A lysine set in a helix among largely nonpolar neighbours marks this site on the target, a YqcC family protein from Shewanella. The binder is a 120-residue nanobody that meets it mainly through CDR3. Nothing here is measured: structures and binding effects alike are computational predictions.

Target: MPFLATEKLLLALEVELKALGMWSTTAPDEAALTSQVPFACDSMAFEAWLQFILLPKMRLLIEAQMPLPSSIATAPMAEHVWGEAPTYRNLITLLRALDELLTKQAR

Starting binder: QVQLQESGGGSVQAGGSLRLSCVASGSISSRLDFDWYRQAPGKQRELVAGIDSDGSTNYGDFVKGRFTISRDNAKNTVYLQMDSLKPEDTAVYYCAADILRYPSFPNFYWGHGTQVTVSS

Backbone model:
Amino acid sequence: MPFLATEKLLLALEVELKALGMWSTTAPDEAALTSQVPFACDSMAFEAWLQFILLPKMRLLIEAQMPLPSSIATAPMAEHVWGEAPTYRNLITLLRALDELLTKQAR
Amino acid sequence: QVQLQESGGGSVQAGGSLRLSCVASGSISSRLDFDWYRQAPGKQRELVAGIDSDGSTNYGDFVKGRFTISRDNAKNTVYLQMDSLKPEDTAVYYCAADILRYPSFPNFYWGHGTQVTVSS
Repeated sequence: MPFLATEKLLLALEVELKALGMWSTTAPDEAALTSQVPFACDSMAFEAWLQFILLPKMRLLIEAQMPLPSSIATAPMAEHVWGEAPTYRNLITLLRALDELLTKQAR
Repeated sequence: QVQLQESGGGSVQAGGSLRLSCVASGSISSRLDFDWYRQAPGKQRELVAGIDSDGSTNYGDFVKGRFTISRDNAKNTVYLQMDSLKPEDTAVYYCAADILRYPSFPNFYWGHGTQVTVSS
């Protein structure tokens, strides 16, 4: 499992979210956290899903030395939400790197 | 490393009962959330029941009160009590586990499955 490489990407994602002003001090409510829809897109913004679901979940999997997911497809979702706007290019690039890393380690 | 082993499957007459067990091995098994899924031939895998690490439960709509999920953390085991079984319940049943479960995030740990066959 490529835990170190994944940790570095997760840190880079957090840094980029903060640099873009997308890091919130207010967590989503319980209903949003238990959404059954992919990326909780019915109840929170994608950047909130990255901050409050993806990052904490991935970090706990690494801490517990559990298998990482083989496919999350975060980059397609980011491209859907933000398009090709230059402001989000670095963030989307990091999400592509994460998706690719996870796909390679699965098989 | 988490490993999941299902048991308790088999053949039963309609109206009968079975109890499935899933034993989790690994140092963090008490922190896991568990799900039971099933997959009948030619159908998509579907959620049967889930139980999180604090004991909260949820059920698929088709269960209609017939199945009960429970856990025994001392034995690192999750159970699915299946009552009033119908031929439509015939499927392979899979135990799945996750840590810090968010339903919008996919589950990662699957057992090998146990066959349940319900005869009319």

Numbering is sequential along each chain, not by an antibody scheme. The lysine is target Lys57. Each mutant is compared with the parent sequence, the best design up to that point.

## Mutant 1

Leu32Phe + Ile99Leu + Arg101Phe is predicted to be highly unfavorable for binding. In the parent, Leu32 rests on target Met66, Ile99 contacts target Lys57, Leu60 and Met66, and Arg101 grazes Lys57. The mutant has no reliable pose, and the three edits cannot be judged separately.

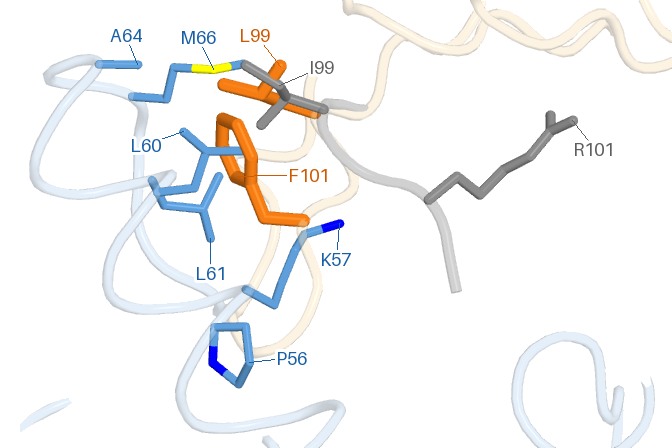
Ile99Leu and Arg101Phe overlaid on the parent pose near target Lys57, Leu60 and Met66, with old side chains gray, new ones orange and target residues blue. Dashes in these pictures mark polar contacts in a single prediction; the text counts only contacts that most of the models share.

## Mutant 2

Put simply, Leu32Ile is expected to make this binder stick far less tightly. The CDR1 leucine lies against target Met66, whereas the isoleucine mutant cannot be placed confidently. Both residues are equally large, so branching next to the backbone may be the difficulty.

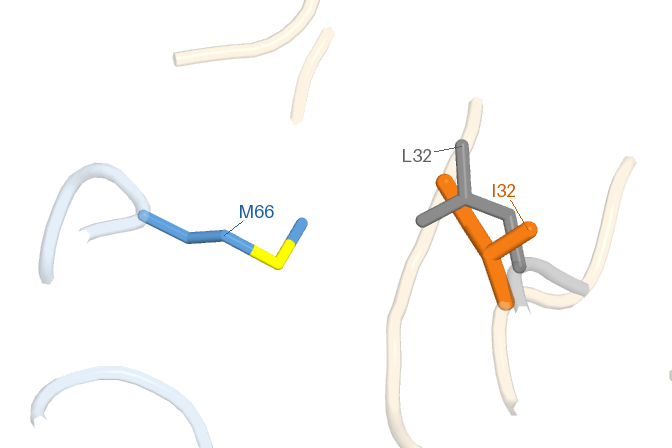
Leu32Ile overlaid on the parent pose beside target Met66.

## Mutant 3

With Arg31Phe, the binder may well bind less avidly, according to the prediction. Arg31, in CDR1, only brushes target Leu60, yet its replacement leaves the pose uncertain. So slight a contact does not explain the loss.

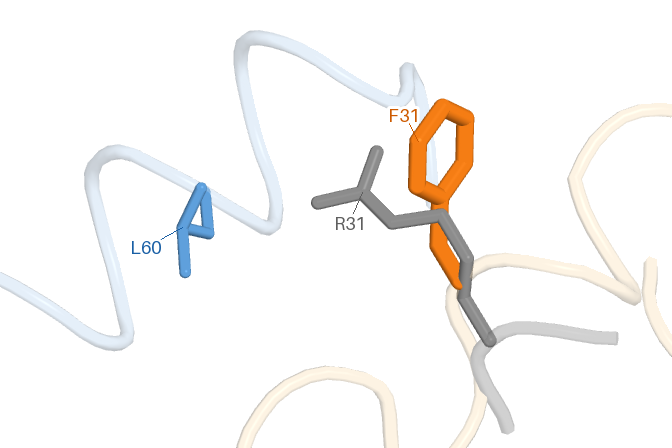
Arg31Phe beside target Leu60.

## Mutant 4

The Pro103Ala form is predicted to grip the target much less tightly. The CDR3 proline sits against target Thr34 and Gln36, and no dependable pose emerges with alanine. Proline restricts the backbone, so it probably shapes the loop as well as supplying contact.

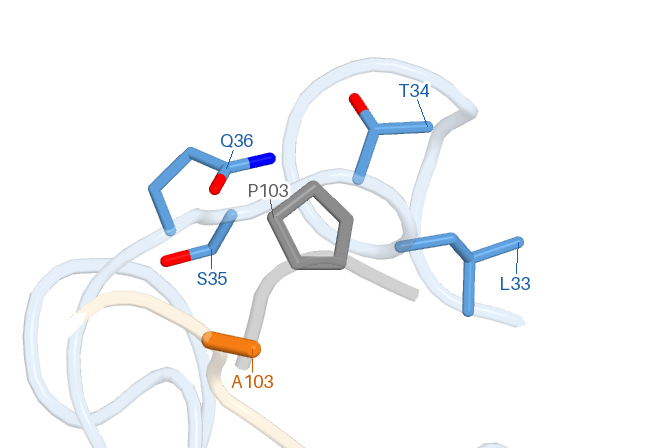
Pro103Ala beside target Thr34 and Gln36.

## Mutant 5

Under Phe105Tyr, computed binding is worse. Phe105 occupies a largely hydrophobic pocket of target Trp49, Ile53, Lys57, Met58, Pro69 and Ile72. Tyrosine keeps these contacts and adds Leu54 and a backbone hydrogen bond to Lys57. Elsewhere, binder Ile28 gains target Ala64, while binder Ser104 loses target Phe39. Burying a hydroxyl may cost more than the added contacts repay.

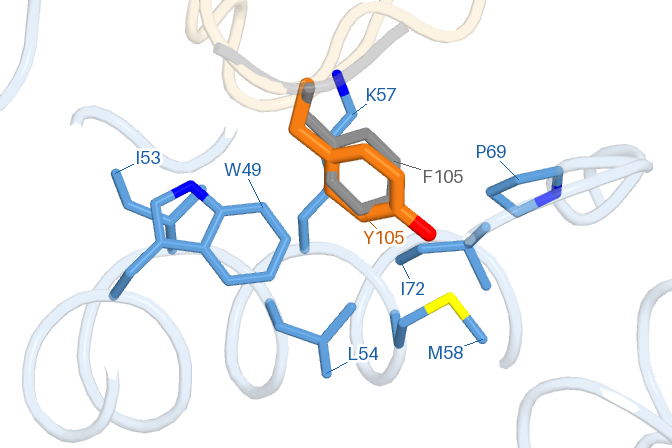
Phe105Tyr among target Trp49, Ile53, Leu54, Met58 and Ile72.

## Mutant 6

Asp98Glu is favorable for predicted binding and enters the parent sequence. Both acids form a salt bridge with target Lys57. Binder Phe105 gains a backbone hydrogen bond to that lysine, although binder Ser104 loses target Phe39. The extra methylene may let the charges pair with the loop seated slightly differently.

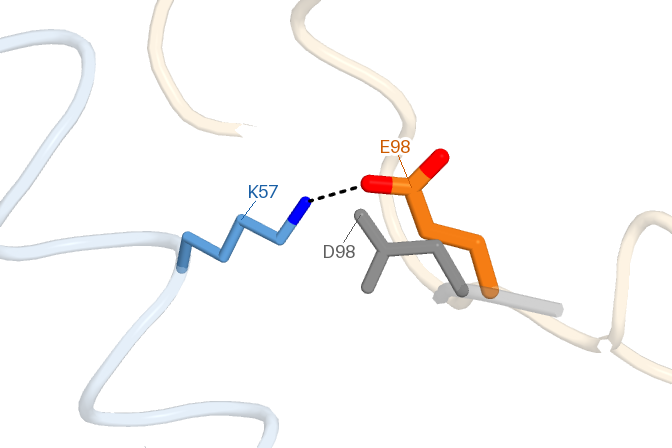
Asp98Glu beside target Lys57.

## Mutant 7

Put simply, Leu32Met + Tyr102Leu + Pro103Arg makes this binder stick much less tightly in the model. It alters the contact with target Met66, removes the Tyr102 ring from target Leu33, Ile53 and Lys57, and replaces the proline. No convincing pose results. Losing proline was costly alone, but the other edits may contribute.

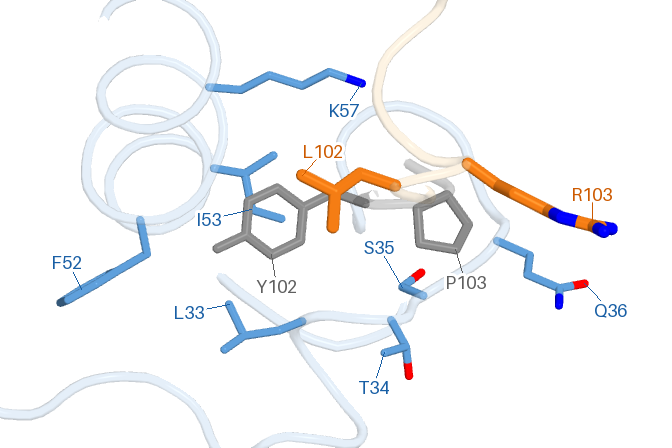
Tyr102Leu and Pro103Arg near target Leu33, Thr34, Gln36 and Ile53.

## Mutant 8

With Leu100Met + Tyr102Arg + Asn107Ser, the binder is expected to bind far less avidly. In the parent, Leu100 covers target Pro56, Lys57 and Leu60, while Asn107 touches target Pro69 and hydrogen-bonds to the Pro67 backbone. The mutant's placement is unresolved. An arginine near target Lys57 could be repelled, though that edit is not isolated.

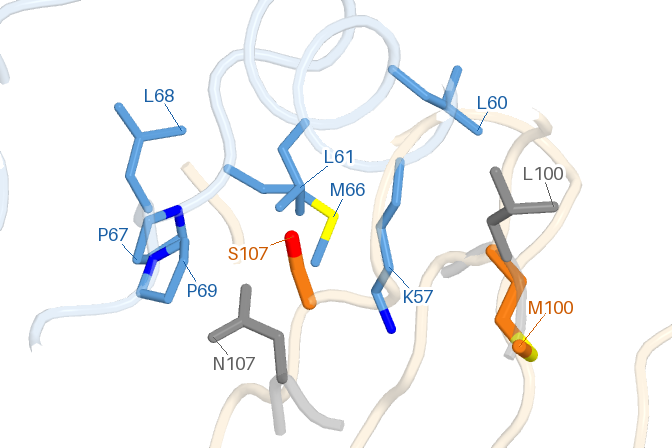
Asn107Ser and Leu100Met overlaid on the parent pose near target Lys57, Leu60 and Pro67.

## Mutant 9

The Ile99Glu + Leu100Ile + Pro103Asn form has a far weaker computed grip. Ile99 nestles against target Leu60, Leu61 and Met66, a nonpolar patch where a carboxylate would be poorly solvated. Position 100 also changes shape and the proline is lost, so with no trustworthy pose the cause stays open.

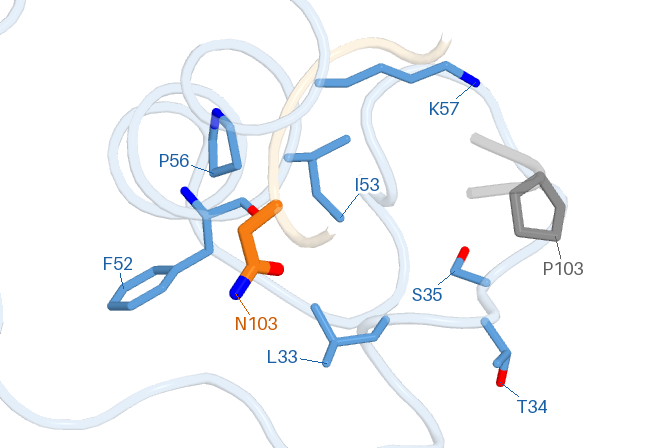
Pro103Asn overlaid on the parent pose near target Leu33, Thr34 and Ser35.

## Mutant 10

Under Arg101Gly + Phe105Leu + Tyr109Phe, predicted binding is much worse. Position 101 remains marginal, and Phe109 adds target Met66 to its Pro67 contact. Leu105, however, no longer reaches target Ile53, Met58 or Pro69, and binder Leu100 loses its hold on target Pro56 and Lys57. An underfilled pocket and a loop loosened by glycine are both plausible causes.

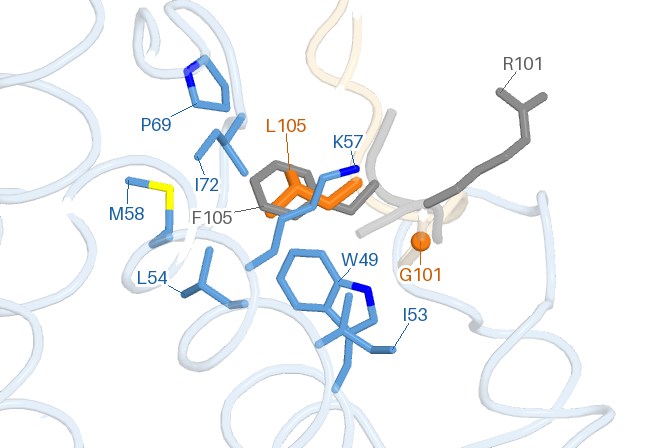
Phe105Leu and Arg101Gly near target Trp49, Ile53, Lys57 and Met58.

## Mutant 11

Ile99Leu + Tyr102Ser + Ser104Gly is strongly unfavorable for modelled binding. The parent's Ser104 touches target Ala40, hydrogen-bonds to Trp49 and pairs backbone to backbone with Ser35. The mutant sheds that side chain and the ring at 102 while reshaping position 99. It finds no secure pose, leaving each edit's share unknown.

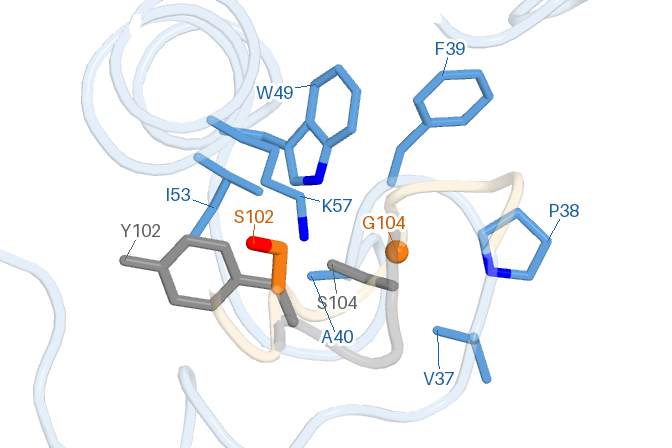
Ser104Gly and Tyr102Ser near target Ala40, Trp49 and Ile53.

## Mutant 12

Put simply, Tyr109Leu is predicted to make this binder stick more tightly, and it is carried forward. The parent's tyrosine touches only target Pro67, whereas leucine also reaches Met66. Binder Gln1 now meets target Met1, binder Val2 forms a backbone hydrogen bond with target Gln65, and binder Arg31 gains a salt bridge with target Glu63. The smaller side chain may let this flank settle closer.

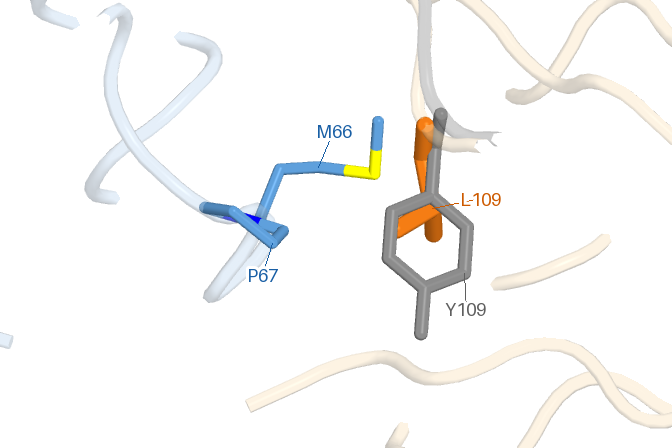
Tyr109Leu beside target Met66 and Pro67.

## Mutant 13

With Leu32Phe, the binder may well bind about as avidly as before, by prediction, and the parent stands. Phenylalanine lies on target Met66 just as leucine does. Added bulk seems tolerated here, which fits the idea that isoleucine suffers from its branching.

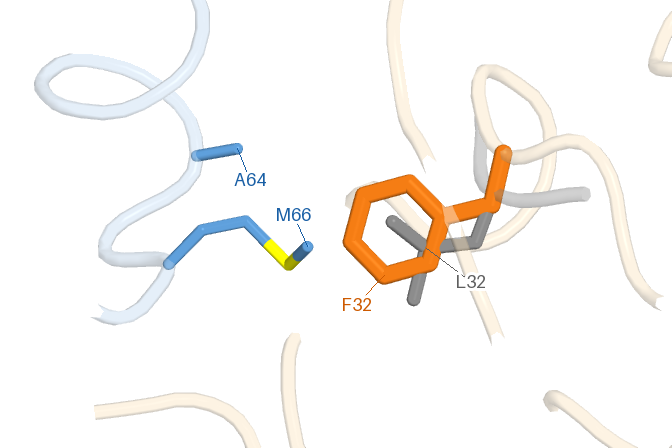
Leu32Phe beside target Ala64 and Met66.

## Mutant 14

The Ala97Trp form is expected to grip far less tightly. Ala97, at the base of CDR3, makes only glancing contact with target Met66, and tryptophan yields no credible pose. The large indole may crowd the interface or disturb the loop.

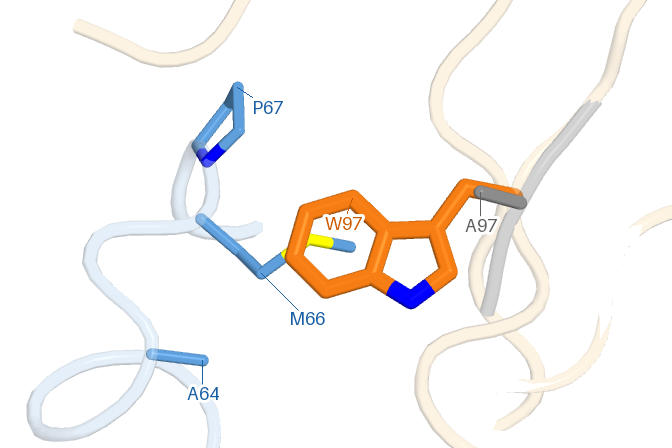
Ala97Trp overlaid on the parent pose near target Ala64, Met66 and Pro67.

## Mutant 15

Under Ser104Gly, computed binding is far worse. Glycine preserves the backbone pairing with target Ser35 but gives up the Trp49 hydrogen bond and the Ala40 contact. Binder Phe105 also loses target Met58. The serine hydroxyl appears to anchor the loop and help seat the neighbouring ring.

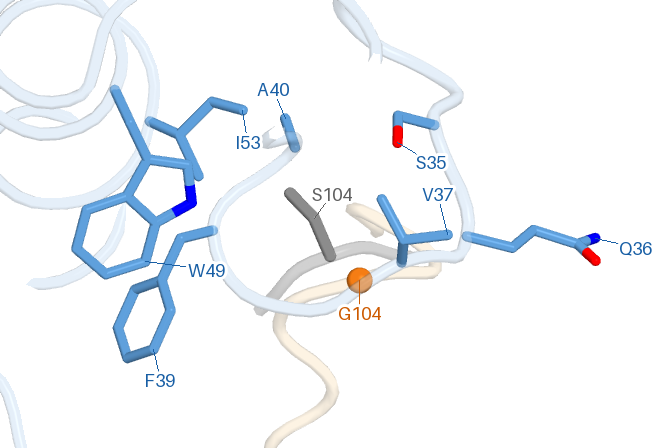
Ser104Gly near target Ser35, Ala40 and Trp49.

## Mutant 16

Phe105His is predicted to be very unfavorable for binding. A smaller, polar ring replaces the phenyl group in the target pocket around Trp49, Met58 and Ile72, and the pose becomes uncertain. Together with the tyrosine and leucine mutants, this suggests that the pocket needs both bulk and nonpolarity.

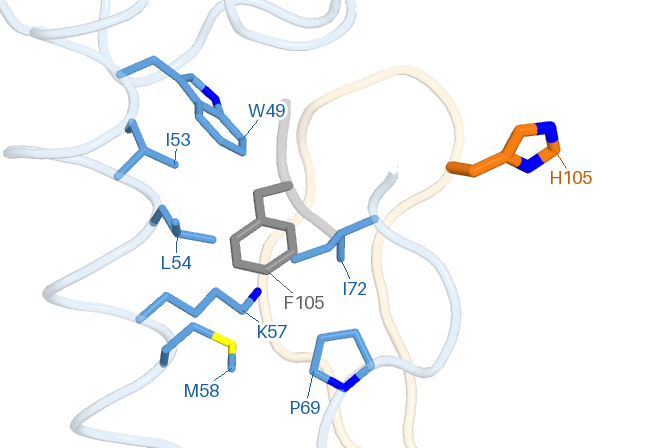
Phe105His overlaid on the parent pose among target Trp49, Met58 and Ile72.

## Mutant 17

Put simply, Leu32Phe + Glu98Asp + Asn107Tyr makes this binder stick far more tightly in the prediction, and all three edits are kept. Phe32 stays on target Met66, and Asp98 retains the Lys57 salt bridge. Tyr107 keeps the target Leu61 contact and the hydrogen bond to the Pro67 backbone, while exchanging Pro69 for contacts with Lys57, Met66 and Pro67. Binder Ser104 regains target Phe39, and binder Phe105 loses its backbone bond to target Lys57. The broad tyrosine ring could explain the gain, but it is never tested alone.

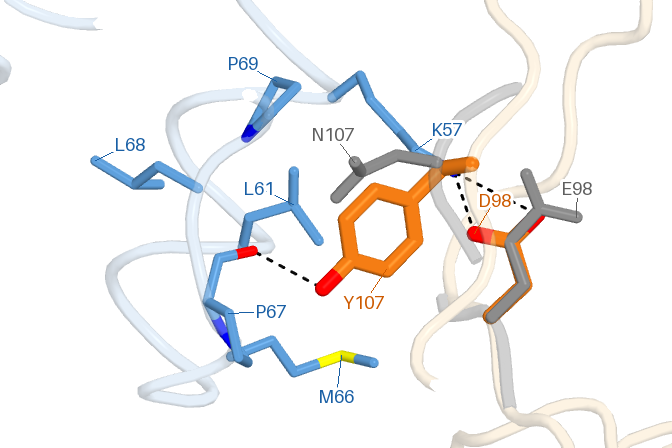
Asn107Tyr and Glu98Asp near target Lys57, Leu61, Met66 and Pro67.

## The resulting design

Mutant 17 is the best overall, with a confidently modelled interface and far better predicted binding than the start. Since position 98 returns to aspartate, the net change is Leu32Phe + Asn107Tyr + Tyr109Leu.

Final binder: QVQLQESGGGSVQAGGSLRLSCVASGSISSRFDFDWYRQAPGKQRELVAGIDSDGSTNYGDFVKGRFTISRDNAKNTVYLQMDSLKPEDTAVYYCAADILRYPSFPYFLWGHGTQVTVSS

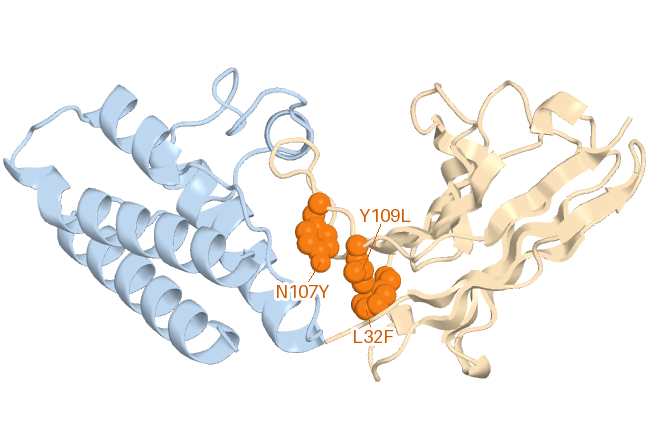
The whole final complex, target pale blue and binder pale orange, with side chains that differ from the start as orange spheres.

## What the target wants

The predictions favor a CDR3 built around target Lys57, with an acid at binder position 98 and backbone hydrogen bonds from Ile99 and Leu100, whose side chains cover the adjacent nonpolar surface. Glutamate helps as a single edit, yet aspartate serves in the best design.

Further along the binder loop, they favor proline at 103, serine at 104 to bond with target Trp49, and phenylalanine at 105 to fill the pocket. Tyr102 stays against target Leu33 and Ile53, although it is only ever replaced alongside other edits.

Around target Met66 and Pro67, the preferred binder has leucine at 109, leucine or phenylalanine at 32 and, less certainly, tyrosine at 107. Its Arg31 pairs with target Glu63.

The predictions argue against polar rings at binder position 105, glycine at 104, loss of the proline at 103, tryptophan at 97, isoleucine at 32 and phenylalanine at 31.